# Side-chain swaps in a minibinder against a barstar domain protein

The target is a barstar (barnase inhibitor) domain-containing protein from Micrococcaceae.

Target sequence: MPRIVESVTSESGPWVHRVIESEAGLIRAAISGADVLVIELDGSKMRSIDRLFAEYQQRFSFPDYFGWNWNAFDECLGDLRWLPARKYVTIISHADQVLSNERIELGTYLRIIHNVGKTWSTTVGLGYERGHADIPFNTVLVEDK

Starting 63-residue binder: GMTEEEKEERIEELLEQIAGLISNVKDFAEDEDADPEMKKVFISILLKQIENDAEELIEVINS

Here is the predicted structure of the unmutated complex.
Amino acid sequence: MPRIVESVTSESGPWVHRVIESEAGLIRAAISGADVLVIELDGSKMRSIDRLFAEYQQRFSFPDYFGWNWNAFDECLGDLRWLPARKYVTIISHADQVLSNERIELGTYLRIIHNVGKTWSTTVGLGYERGHADIPFNTVLVEDK
Amino acid sequence: GMTEEEKEERIEELLEQIAGLISNVKDFAEDEDADPEMKKVFISILLKQIENDAEELIEVINS
């Protein structure tokens, strides 16, 4: 589906996308070898806040100063100076399991990944040394059904 | 299968999870400053998870 591929690599909102597995396959195929940093997360390993932070920390290589709270999470995703890229796409498999043990926190997570995407798209001077306005930052939630 | 104690515990967990999801839906629905497209996407995600948890709750009750 060409429109979904354009959407997940765009700096314009929305920055959080729901797809089914067949669409995720199309996205992966289309952006393979492109100038896009693709980060794969396993939602089945992200059922609690601590596990969500661990999966992100491991896959995004968050630095040792990561504080293991929502504010630190937001700051690290808005920085990524250790993972420079022209475009970012995060693909989360089994997204229905994300925070399944702590559902009350799901709204906070969704708000952060949306706001991070918006910030990457609109603000010159996030980590001012990089001047990274107009950088697409999108999160793709792959639902099992 | 699950013991009766395991079923009771899972039912309690699912009810607590659904309550949390409903709270999130309400928060987004009441946030008049939030981007309308964001609210639409997030409420849709949250409602789908409520549906999934409710389906599991029915399965546990009937097991």

All structures and changes in binding described here are computed predictions, not measurements.

## D35Y

Binder loop residue D35 only grazes target H114. In the D35Y variant, predicted recognition of the target is poorer, so the starting design remains the reference. Y35 merely brushes target K118, and the swap probably gives up a useful negative charge near that lysine.

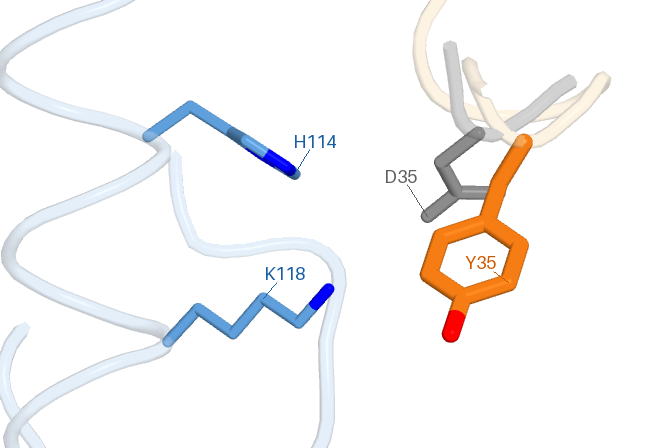
D35Y beside target H114 and K118, with the old side chain gray, the new one orange and target residues blue. Each close-up shows one of several predicted models, with close polar atoms joined by dashes; only those that persist from model to model count as bonds in the text.

## F28Y and M38W

F28, in binder helix 1, rests on target G107 and R111, while M38, in helix 2, lies against target H114. In silico, the variant's affinity declines sharply relative to the reference. No reliable pose emerges. Either larger side chain could crowd the target helix.

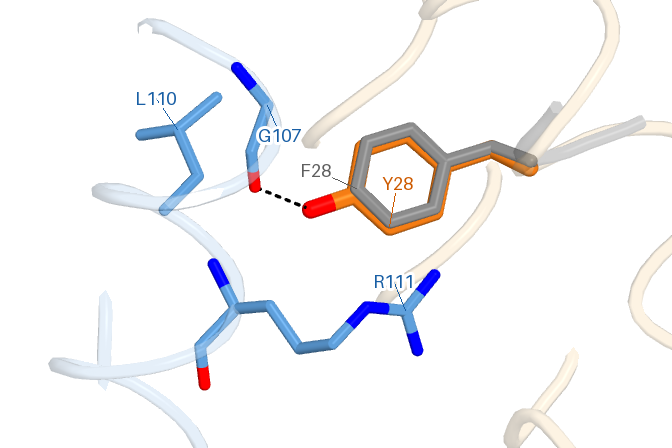
F28Y with target G107, L110 and R111.

## V41L and D53F

In binder helix 2, V41 scarcely reaches target V16, and D53 forms a salt bridge with target R103. The V41L/D53F variant is predicted to bind the target worse. L41 packs against V16 and F53 against R103, but these gains may not repay the lost ion pair.

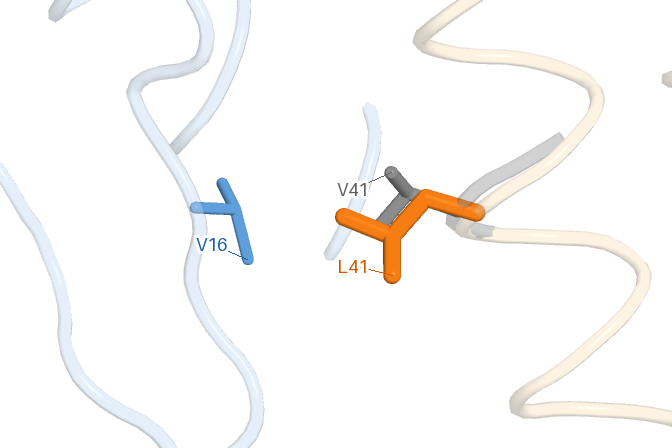
V41L with target V16.

## G20S and I45P

Binder G20, in helix 1, skims target I104, and I45, in helix 2, contacts target R18 and L110. The model suggests that these swaps leave affinity far lower than before. The complex cannot be placed with confidence. Proline is the likelier cause because it disrupts helical hydrogen bonding, although neither swap is tested alone.

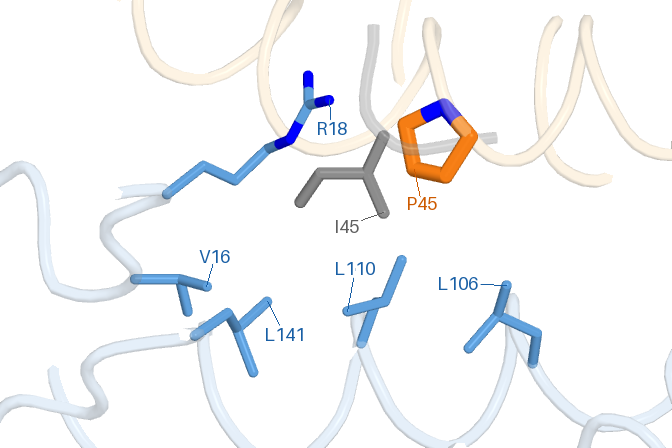
I45P with target V16, R18, L106, L110 and L141.

## F42W and E55R

Binder F42 sits against target V16, L110 and H114, and binder E55 pairs with target K145. The predicted outcome for engagement of the target is a large loss. W42 retains only H114, binder I45 leaves target R18, and R55 brings a positive charge close to K145. Binder S44 gains a backbone hydrogen bond to R18, but poorer packing and repulsion plausibly outweigh it.

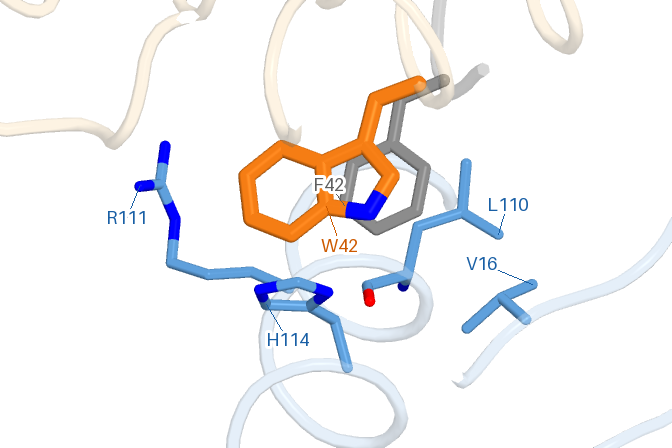
F42W with target V16, L110, R111 and H114.

## Q17R and L21F

Q17 and L21, in binder helix 1, both lean on target R103. When Q17R/L21F is evaluated for binding, the computed call is strongly unfavorable. No dependable pose is found, so charge repulsion from R17 and crowding by F21 remain conjectures.

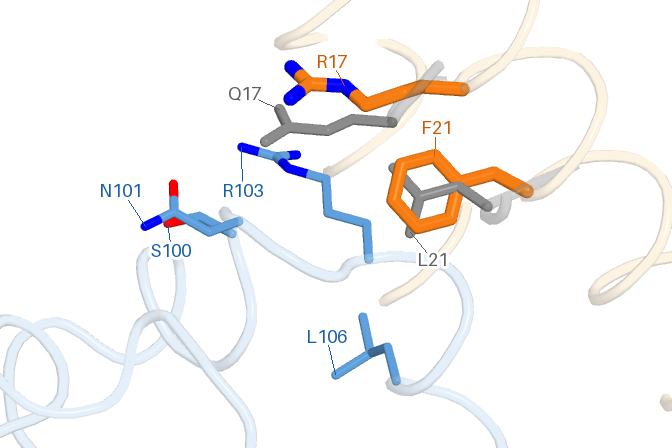
Q17R and L21F with target S100, N101, R103 and L106.

## F28H and F42L

Binder F28 covers target G107 and R111, and binder F42 spans target V16, L110 and H114. In this variant, modelled recognition is poorer. H28 keeps R111 and hydrogen-bonds to the G107 backbone, while L42 loses H114. Binder I45 gains target L141, but hydrogen bonds from binder S44 to target R18 and binder Q49 to target R103 disappear. The smaller side chains may fill the interface less well.

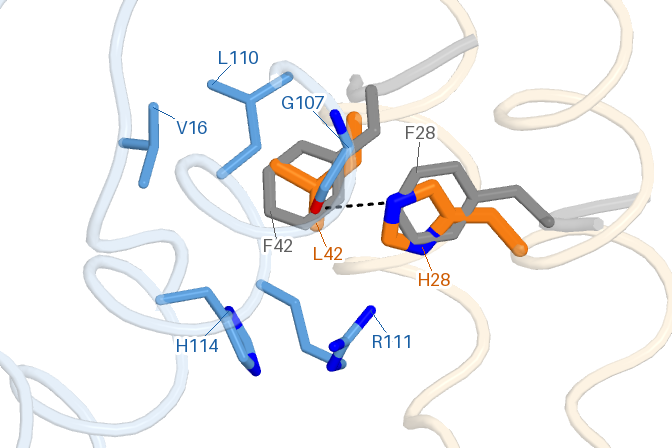
F42L and F28H with target V16, G107, L110, R111 and H114.

## Q17E and D53E

Binder Q17 packs against target R103, which also forms a salt bridge with binder D53. In silico, affinity declines relative to the reference. Both glutamates pack and pair with R103, while binder Q49 stops packing there. An extra salt bridge evidently need not help, perhaps because the acids compete for the same arginine.

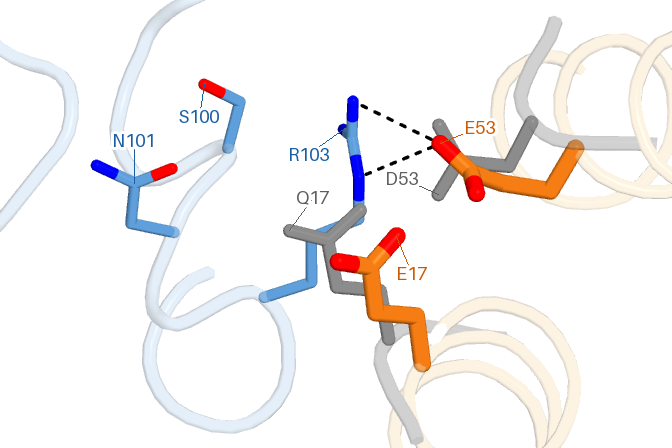
Q17E and D53E with target S100, N101 and R103.

## D35H and D53N

Binder D35 lies at the edge of target H114, and binder D53 pairs with target R103. The D35H/D53N variant is expected to bind less well. H35 hydrogen-bonds to the target G13 backbone and joins binder E37 against target P14, while N53 holds R103 by a neutral hydrogen bond. Binder N24 and Q49 lose target I104 and D96, respectively. Removing acids that face a basic surface is a plausible cost.

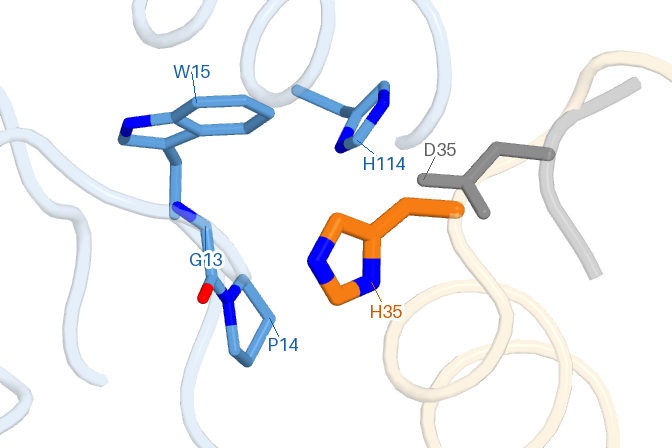
D35H with target G13, P14, W15 and H114.

## D31N and M38L

Binder loop residue D31 forms a salt bridge with target R111, and binder M38 touches target H114. The model suggests that these swaps leave affinity much lower. The pose is too uncertain to interpret, but asparagine cannot form the ion pair, and branched leucine may fit less readily than flexible methionine.

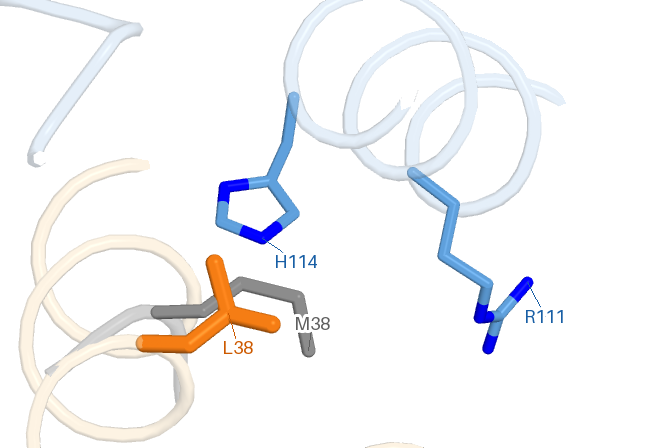
M38L with target R111 and H114.

## F28L

The ring of binder F28 lies over target G107 and R111. The predicted outcome of F28L is a loss of engagement. L28 abandons G107 and hardly reaches R111, although binder F42 now contacts that arginine. A flat ring probably covers the surface exposed by glycine better than leucine does.

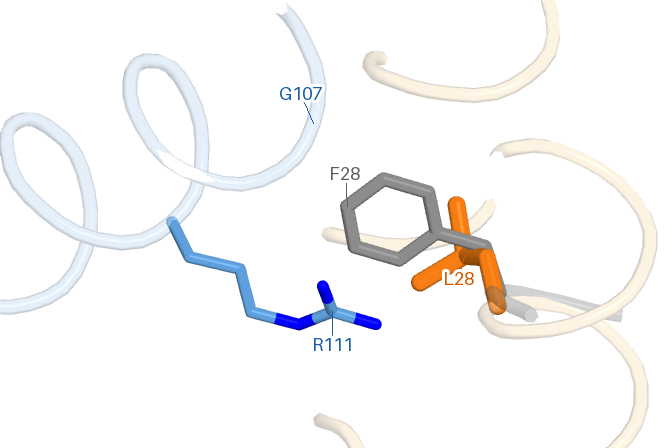
F28L with target G107 and R111.

## N24T and F28Y

Binder N24 hydrogen-bonds to the backbone of target I104 and G107, next to the contact of binder F28 with target G107 and R111. The computed call on this pair is strongly unfavorable. T24 makes no lasting contact, and Y28 trades packing for a hydrogen bond to the G107 backbone. Binder F42 reaches R111, but binder D31 loses its salt bridge there. The modelled grip on this target helix appears to loosen.

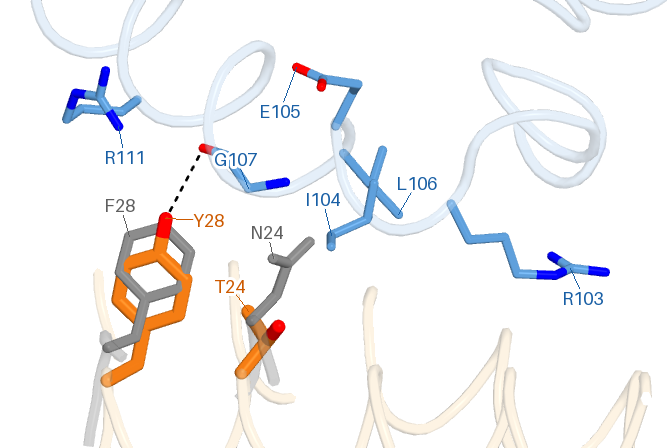
N24T and F28Y with target R103, I104, E105, L106, G107 and R111.

## D35L

Binder D35 makes only glancing contact with target H114. In the D35L variant, predicted recognition is poorer. L35 finds no stable partner. As with tyrosine, an uncharged replacement seems to sacrifice attraction to the nearby basic surface.

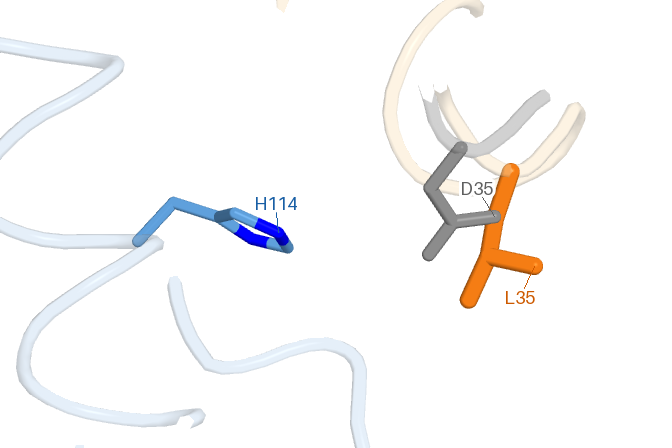
D35L with target H114.

## D53E

Binder D53 forms a salt bridge with target R103. In silico, the D53E variant's affinity improves over the reference, and it becomes the new reference. E53 preserves the bridge, and binder Q17 gains packing against target N101. The longer acid may reach R103 more comfortably. This result also implicates Q17E in the earlier Q17E/D53E decline.

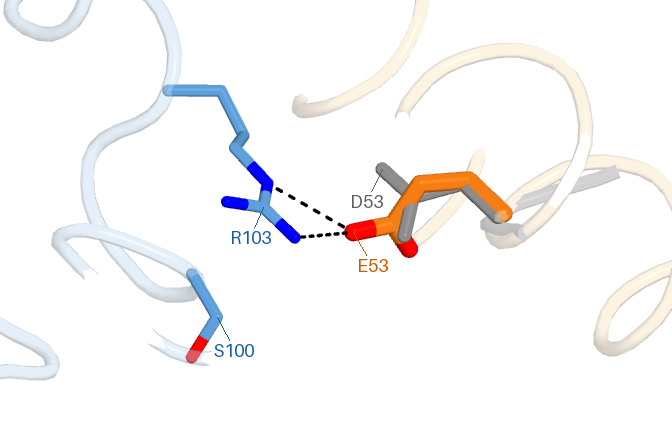
D53E with target S100 and R103.

## L21E and D35E

Binder L21 rests on target R103, and binder D35 just reaches target H114. The L21E/D35E variant is predicted to bind better, and both swaps are carried forward. E21 keeps the packing and adds a salt bridge to R103, while E35 hydrogen-bonds to H114 and pairs with target K118. Binder Q17 shifts from target N101 and R103 to S100, and binder S44 loses its hydrogen bond to target R18. Better charge pairing is the likely explanation, though the credit cannot be divided.

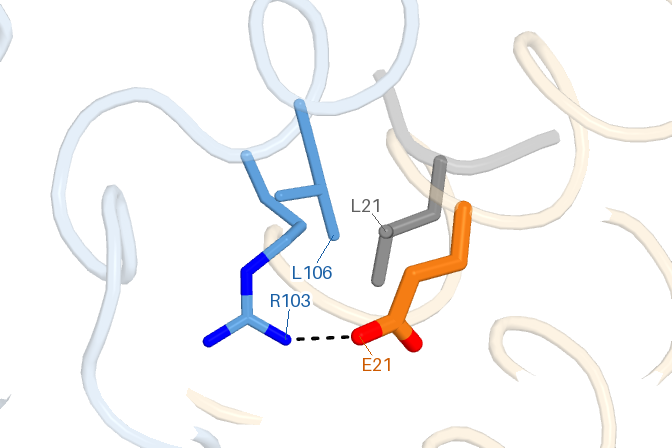
L21E with target R103 and L106.

## V41F and L46F

In the current reference, binder V41 grazes target P14 and V16, and binder L46 only skims target L106. The model suggests that these swaps leave affinity higher than before, and both join the reference. F41 lies along target strand residues V16, H17 and R18, while F46 reaches target L106 and L110. Binder S44 regains hydrogen bonding to R18, although binder K48 leaves R18 and binder Q49 releases target E143. Together, the rings appear to fill underused space.

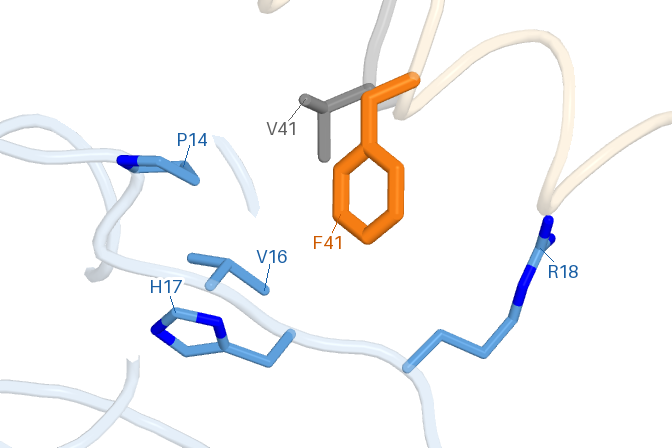
V41F with target P14, V16, H17 and R18.

## F46V

Binder F46 packs against target L106 and L110. The predicted outcome of F46V is a large loss of engagement. V46 barely reaches L106 and no longer meets L110, suggesting that this hydrophobic patch needs a bulky partner.

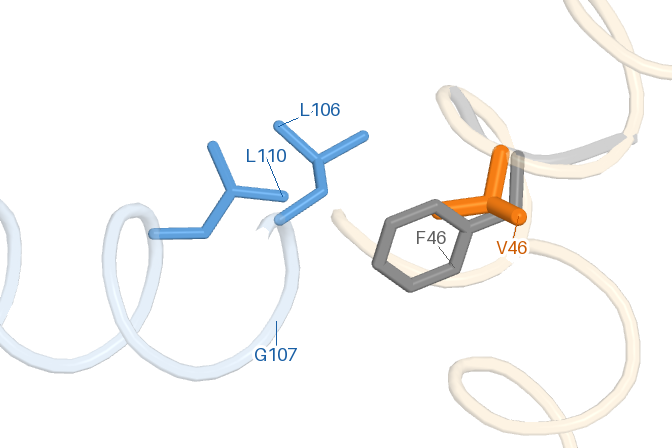
F46V with target L106, G107 and L110.

## Q17Y and D31E

Binder Q17 contacts target S100, and binder D31 pairs with target R111. The computed call on Q17Y/D31E is strongly unfavorable, so neither swap is kept. Y17 spreads over target S100, N101 and R103, and E31 retains the salt bridge. Binder S44 loses its backbone hydrogen bond to target R18, but several other contacts form, so the contacts do not explain the drop.

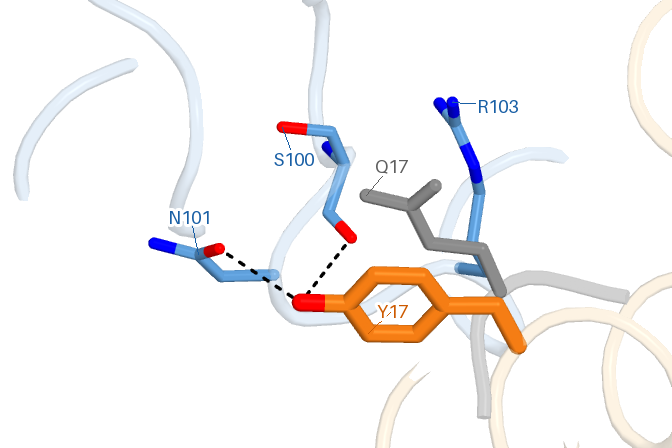
Q17Y with target S100, N101 and R103.

## Final design and target preferences

The best design carries L21E, D35E, V41F, L46F and D53E. It is predicted to bind far better than the starting design, with a confidently modelled interface.

Final sequence: GMTEEEKEERIEELLEQIAGEISNVKDFAEDEDAEPEMKKFFISIFLKQIENEAEELIEVINS

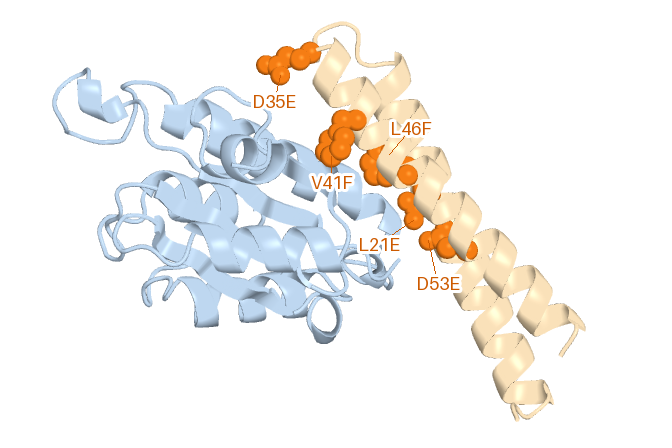
The final complex, with the target pale blue, the binder pale orange and side chains that differ from the start as orange spheres.

The predictions favor an aromatic core flanked by acids. Binder F28 covers target G107 and R111, F41 lines the target's V16–R18 strand, and F42 and F46 meet target L110 and its neighbors. Around them, binder E21 and E53 pair with target R103, D31 with R111, and E35 with K118. The retained binder residues Q17, N24, M38, S44 and I45 add packing or hydrogen bonds.

The predictions argue most directly against shrinking binder F28 or F46, placing uncharged residues at 35, or adding a further acid at 17. Paired swaps give less certain grounds to avoid removing the acids at 31 and 53, placing arginine near target R103 or K145, introducing proline into helix 2, or enlarging binder residues 28, 38 and 42.